# Designing a Minibinder Against a DUF4231 Protein

The starting design was a 63-residue minibinder that laid two helices against a helical surface of a DUF4231 domain-containing protein from Thermomonosporaceae. All structures and changes in binding described here were predicted by computation, not measured.

Target sequence: MVSGGLTRLLWIYHSDVLTTIEEYRGQARKYRTTHNRFQTIIIVGSLATTIATTAAAGNSPPELVATALSFAVGVSAGMTGYFKFRERSMNLQQAADDLDLEYRSAELGIHAYRNLAEQDRLIEFAQRAETIKNEQRKREQQLEQPPEGNSASAGTSGTSA

Starting binder: SSEELEAAPEKFGEASREVDRDVDEVDEDPDNEDLQDELDEAIDELYDAALELIRALLEAASS

This is the structural model for those sequences.
Amino acid sequence: MVSGGLTRLLWIYHSDVLTTIEEYRGQARKYRTTHNRFQTIIIVGSLATTIATTAAAGNSPPELVATALSFAVGVSAGMTGYFKFRERSMNLQQAADDLDLEYRSAELGIHAYRNLAEQDRLIEFAQRAETIKNEQRKREQQLEQPPEGNSASAGTSGTSA
Amino acid sequence: SSEELEAAPEKFGEASREVDRDVDEVDEDPDNEDLQDELDEAIDELYDAALELIRALLEAASS
């Protein structure tokens, strides 16, 4: 009775991981969609900034300078969202893929699950799945910090030949 | 016109700041679908403000 209760809880956990995989993939798709919308903002804003800056060359009317600055602000906001949602989407997809690999490996009895009895396989699976979930939570906490360093290098002007 | 170039940059700036606020709200509560919808709406408003600003820019550049 007691060991049967633990095995049942472990099977419930195993089935619940499928739901977590789908949640991670669903969230990853939402973040990828948002990332793509920020990419559009960046492309359009960068082109508009170039046009406004070119039109302001020579005699710089204040209205054209203000327009160029506004588009540059929008591009900066777009880049912040672009990298943030790209990173969130990639991390979720990787976590979902890692969970899916462990799920299938435990089902097939391969890799770390080789030669384990049913209860030992389910315990090993629960440990590995919890590690993957914890790593994903840590990655999300790290994304709450602003990026530092070289993020602006991809936005430097100019086609260089 | 100069009136469009004066008003449109301010509208675009406000829309950009609203998008930034909505991104921060989503970060604080990622499972909240209402916040995601608000972000999507703010992005749509930013697109509209961008188009208005681009139109004003092209009219000013062609005059």

The binder's first helix ran from target T67 and S70 toward K84 and R88, and its second returned past target R37, I41 and F71. Each candidate was made from, and compared with, the best design so far, called the baseline.

## Candidate 1: L46S/I54E

With L46S/I54E, predicted affinity fell sharply. In the binder's second helix, L46 had rested against target I41, and I54 against target F71. The variant could not be placed reliably, perhaps because a small hydroxyl and a carboxylate suited these nonpolar surfaces poorly.

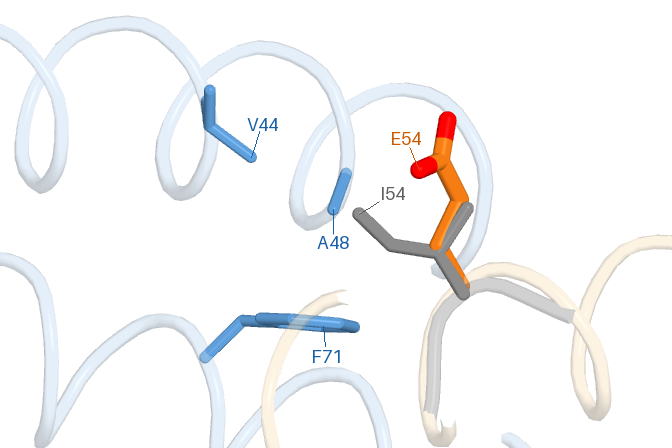
I54E, laid onto the earlier design's pose near target V44, A48 and F71, with the old side chain gray, the new one orange and target residues blue. Dashes in these pictures mark polar contacts in a single prediction; some don't hold up in repeat predictions, and the text doesn't count them.

## Candidate 2: F12V/Y47D

F12V/Y47D was predicted to bind worse. F12, in the first helix, had covered target S70, F71 and G74. Y47, in the second, had lain against target R37 and I41, hydrogen-bonding to the R37 backbone. No dependable pose emerged, and the shorter side chains probably could not replace the broad rings.

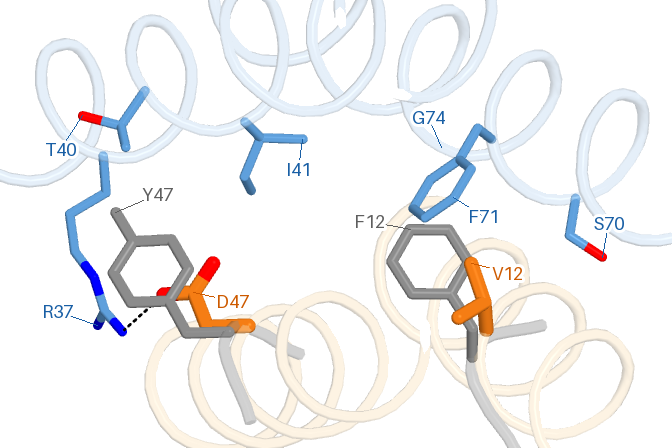
F12V/Y47D with target R37, I41, S70, F71 and G74.

## Candidate 3: L53H/I54M

The modelled interaction got weaker with L53H/I54M. Both original second-helix residues had met target F71, and L53 also reached target T67. The new arrangement was uncertain, but histidine's polarity or methionine's different shape may have spoiled the fit.

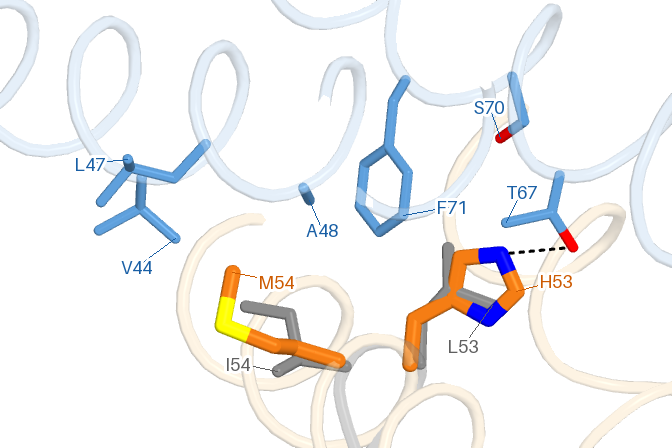
L53H/I54M near target T67 and F71.

## Candidate 4: I43V/L46Q

I43V/L46Q was expected to hurt binding. Along the second helix, I43 had leaned on target R37 and F38, and L46 on target I41. The variant's position was unresolved, though trimming one side chain and making the other polar plausibly reduced hydrophobic contact.

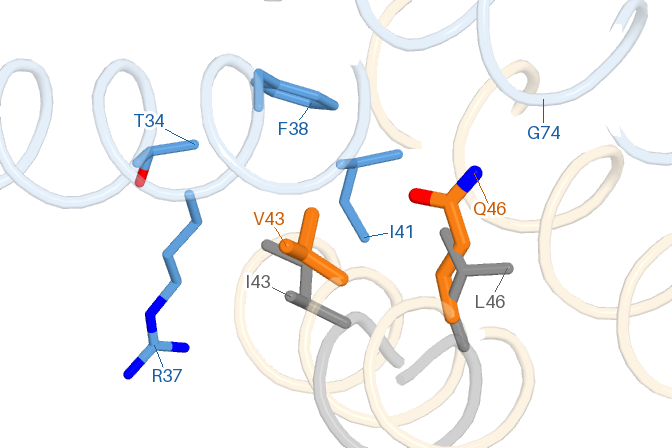
I43V/L46Q with target R37, F38 and I41.

## Candidate 5: E33N

E33N left predicted affinity about the same. At the start of the second helix, E33 had only grazed target K30, whereas asparagine hydrogen-bonded to it. An exposed bond competes with water, which may explain the lack of benefit. The starting design remained the baseline.

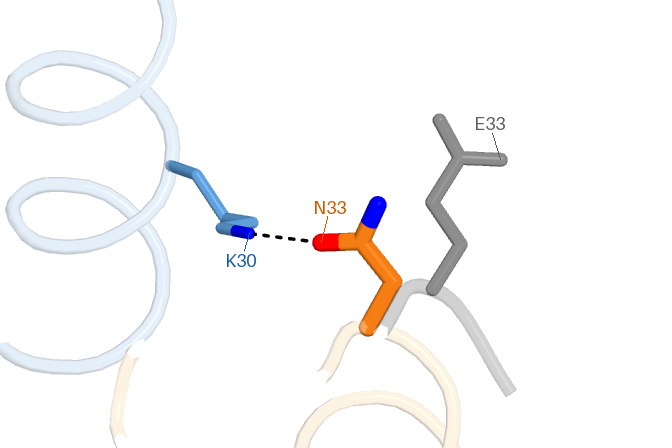
E33N beside target K30.

## Candidate 6: S2Y

Predicted affinity rose with S2Y. Serine, in the binder's N-terminal loop, had made no lasting target contact, but tyrosine lay against target P61 and E63. Aromatic rings pair well with proline, and this one probably extended the interface. S2Y joined the baseline.

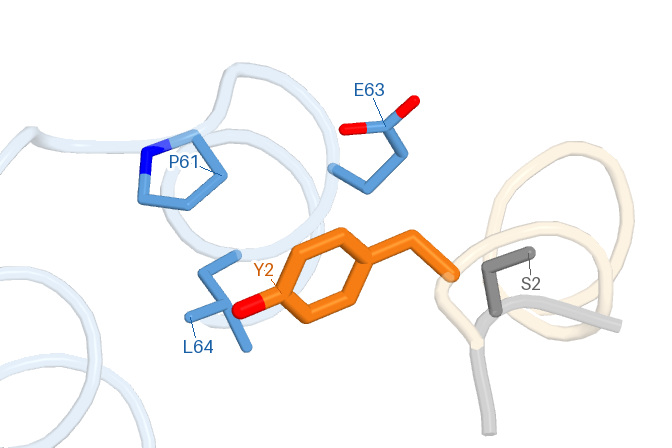
S2Y with target P61, E63 and L64.

## Candidate 7: E28R/Y47Q

E28R/Y47Q was predicted to destabilize the complex. Position 28, ending the first helix, only brushed target E144 with either charge. Q47 hydrogen-bonded to target R37 but gave up tyrosine's packing against R37, T40 and I41. Elsewhere, binder P30 gained contact with target E144, while binder L57 left target T67. Losing the ring was the likelier cost, although it was not tested alone.

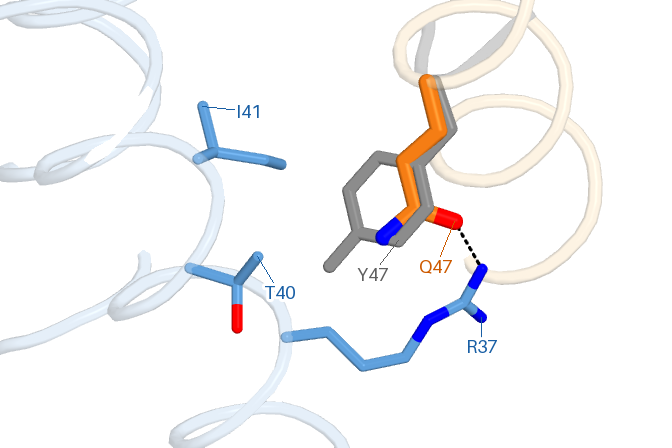
Y47Q with target R37, T40 and I41.

## Candidate 8: D44E/I54V

D44E/I54V made the modelled interaction much weaker. In the second helix, D44 had formed a salt bridge with target R37, and I54 had touched target F71. No reliable complex was obtained. Both substitutions preserved chemistry but altered length, suggesting that reach mattered at one or both sites.

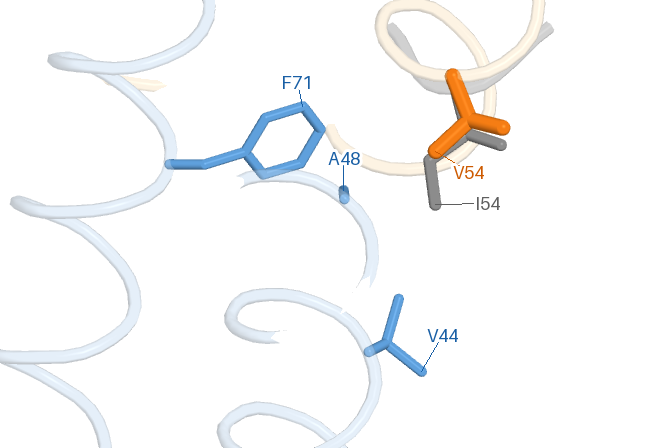
I54V near target V44, A48 and F71.

## Candidate 9: D20L/D40T

D20L/D40T was predicted to bind far worse. First-helix D20 had skimmed target A77 and T80, while second-helix D40 had paired with target R37. The variant found no convincing placement. Threonine could not keep the salt bridge, and leucine may also have fitted poorly.

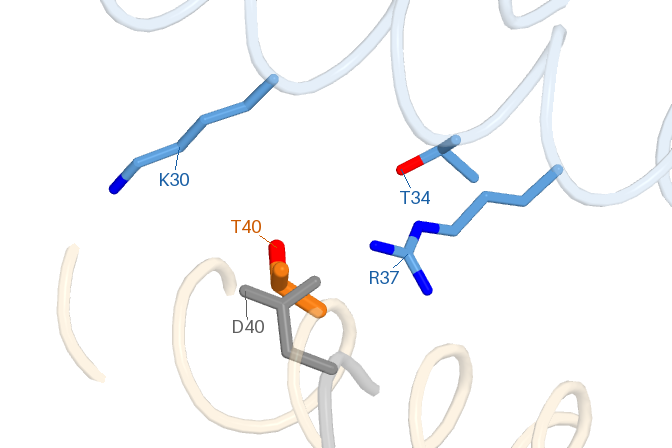
D40T near target K30, T34 and R37.

## Candidate 10: L57M

Predicted binding was essentially unchanged by L57M. Late in the second helix, methionine kept leucine's contacts with target I51, A52 and T67 and added F71. The site apparently accepted either nonpolar chain, and the baseline kept leucine.

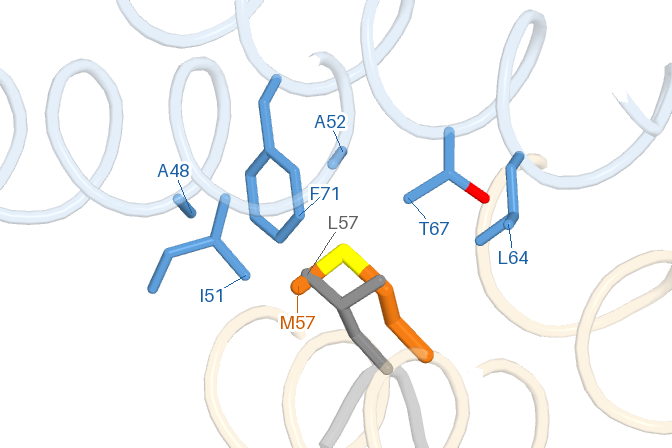
L57M among target I51, A52, T67 and F71.

## Candidate 11: D31G/E33N

D31G/E33N was predicted to stabilize the complex. Neither original residue, at the turn between the helices, had consistently engaged the target. Now the binder's G31 backbone hydrogen-bonded to target Y31, its N33 to target K30, and its Q36 to target T34. Since E33N alone had been neutral on an earlier baseline, glycine's flexibility may have let the turn settle, possibly with help from asparagine. Both substitutions were carried forward.

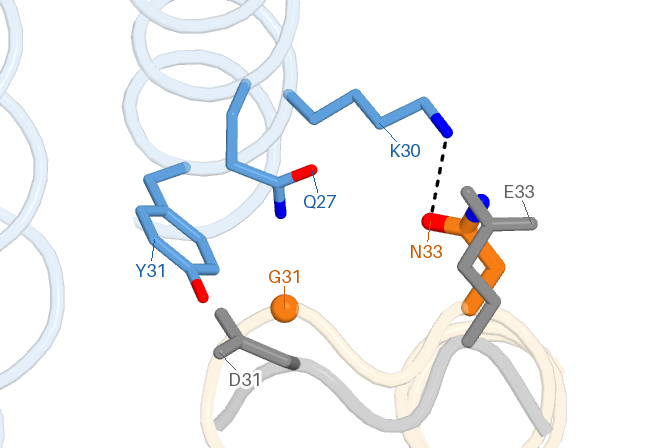
D31G/E33N with target Q27, K30 and Y31.

## Candidate 12: N33Y/A50H

Predicted affinity dropped steeply with N33Y/A50H. Binder N33 had bonded to target K30, and A50, midway along the second helix, had only just reached target F71. With no trustworthy pose, the cause was unclear. Tyrosine may have disturbed the turn, or polar histidine may have suited its hydrophobic surroundings poorly.

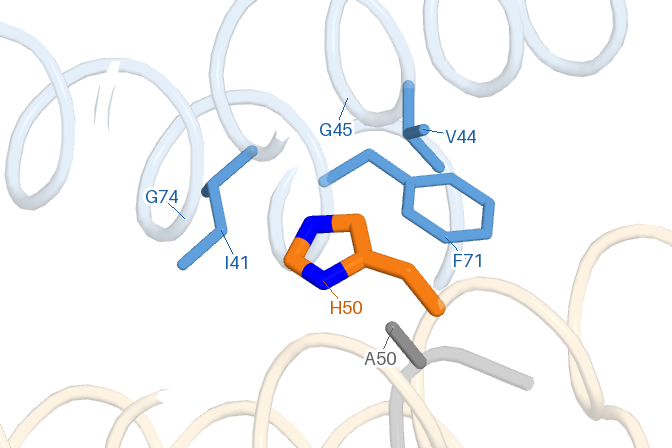
A50H near target I41, V44 and F71.

## Candidate 13: S16A

S16A was expected to hurt binding greatly. This first-helix serine had made only glancing contact with target V73, G74 and A77, yet the alanine variant could not be positioned with confidence. The hydroxyl may have mattered, but the contacts did not explain so large a loss.

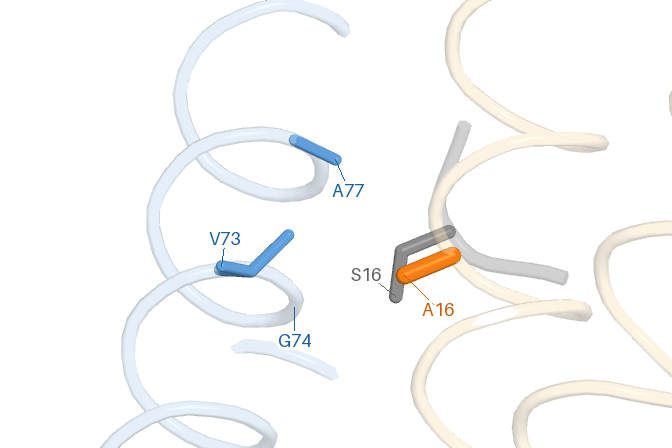
S16A facing target V73, G74 and A77.

## Candidate 14: N33L/L58E

The modelled interaction got far weaker with N33L/L58E. Leucine could not keep the hydrogen bond to target K30. The bonds from binder G31 and Q36 also vanished, as did binder D20's contact with target A77. Position 58, late in the second helix, stayed clear of the target. A disturbed turn seemed likely, though E58 could have affected the binder's own fold.

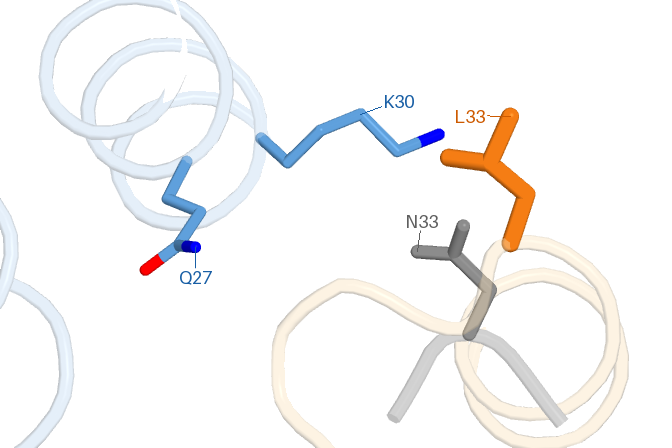
N33L beside target Q27 and K30.

## Candidate 15: F12T/L57M

F12T/L57M was predicted to bind much worse. Binder F12 had spanned target S70, F71 and G74, and binder L57 had met target I51, A52 and T67. The variant's pose was unreliable. Because L57M alone had been tolerated earlier, suspicion fell on the lost phenyl ring.

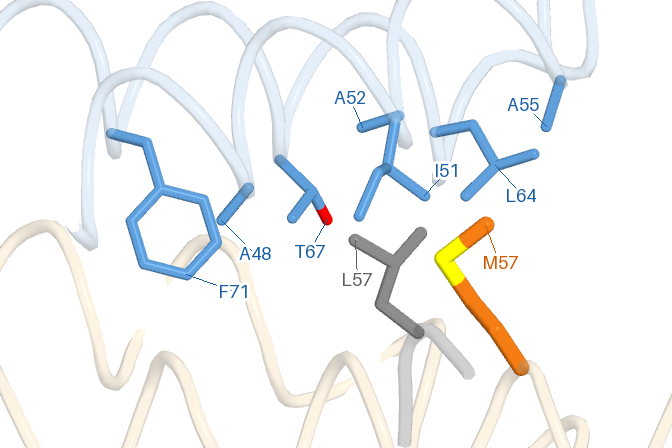
L57M near target I51, A52, T67 and F71.

## Candidate 16: D20N

D20N lowered predicted affinity. Both first-helix side chains rested against target A77, so the contacts offered no explanation. Their similar shapes suggested that aspartate's charge was useful, perhaps through longer-range attraction to basic target residues.

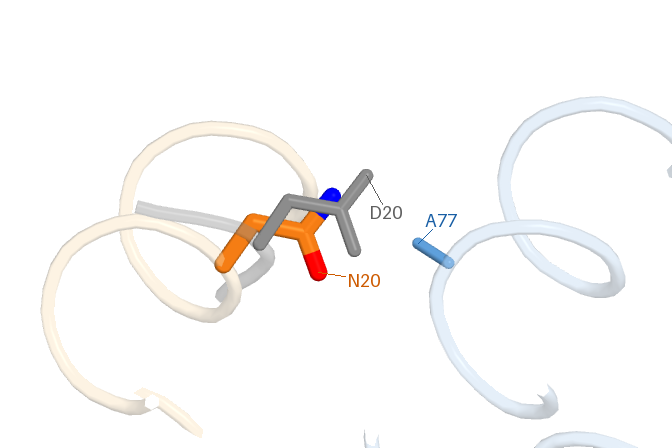
D20N against target A77.

## Candidate 17: E6L/D27E

E6L/D27E was predicted to destabilize the complex severely. Early in the first helix, leucine replaced a like-charge approach to target E63 with a packing contact. At its far end, E27 kept the salt bridge to target K84 but lost aspartate's salt bridge and backbone hydrogen bond to target R88. Binder D24 also lost its bridge to K84, and binder Y2 left target P61, although binder I54 reached target A48. The longer acid may have upset the charged network, but the substitutions were not separated.

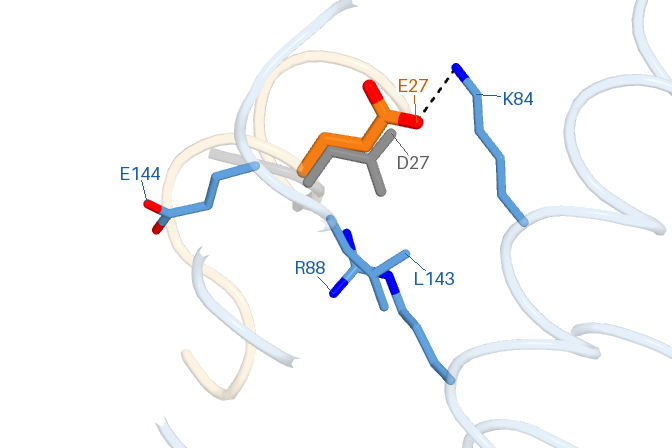
D27E with target K84, R88, L143 and E144.

## Candidate 18: A50L/A61I

A50L/A61I was predicted to bind better. In the second helix, L50 settled against target V44 and F71, where alanine had scarcely reached F71. Near the C-terminus, I61 lightly touched target I51 and L64 as well as A55, which alanine had already grazed. Binder L57 also gained contact with F71. Fuller hydrophobic packing probably helped, though neither substitution was tested alone. Both entered the baseline.

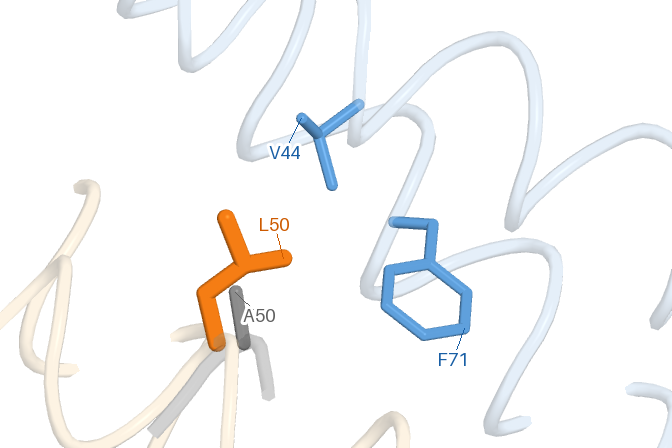
A50L with target V44 and F71.

## Candidate 19: P9Q

With P9Q, predicted affinity fell. This first-helix proline had nestled against target T67, with a backbone hydrogen bond to target S70. Glutamine instead touched target A66 and hydrogen-bonded to T67. Binder F12, D20 and P30 lost contact with target F71, A77 and R88, respectively, suggesting that proline had helped position the whole helix.

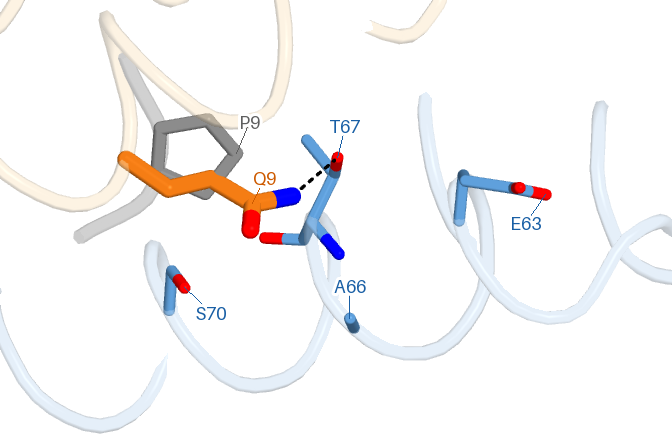
P9Q near target A66, T67 and S70.

## What the target wants from a binder

The best design was candidate 18, carrying S2Y/D31G/E33N/A50L/A61I. It was predicted to bind far better than the start, with a confidently modelled interface.

Final binder: SYEELEAAPEKFGEASREVDRDVDEVDEDPGNNDLQDELDEAIDELYDALLELIRALLEAISS

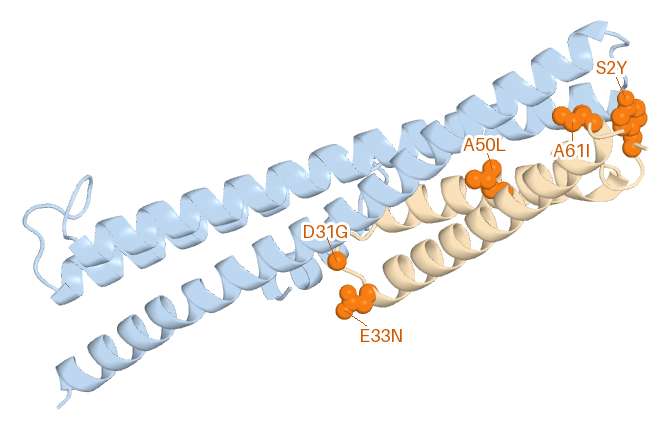
The final complex, with the target pale blue, the binder pale orange and side chains that differ from the start as orange spheres.

The predictions favored a continuous hydrophobic face. Binder F12, L50, L53, I54 and L57 surrounded target F71, while binder I43, L46 and Y47 covered target R37, F38 and I41. Binder V19, V23, V26 and L39, never varied, lay over target F38 and F85. Aromatic rings were favored at binder positions 2, 12 and 47, and well-fitting aliphatic chains along the second helix, with methionine tolerated at 57.

Around that face, the predictions favored short acids: binder D40 and D44 for target R37, and binder D24 and D27 for target K84, with D27 also reaching R88. They also favored keeping binder P9, S16 and D20, and pairing G31 with N33 at the turn, although that pair's hydrogen bonds were not evident in the final model.

The predictions argued against shrinking the hydrophobic side chains or making them polar, lengthening or neutralizing the aspartates, and placing bulky residues at binder position 33. Much of that evidence came from paired substitutions, so it supported the overall pattern more firmly than any single position.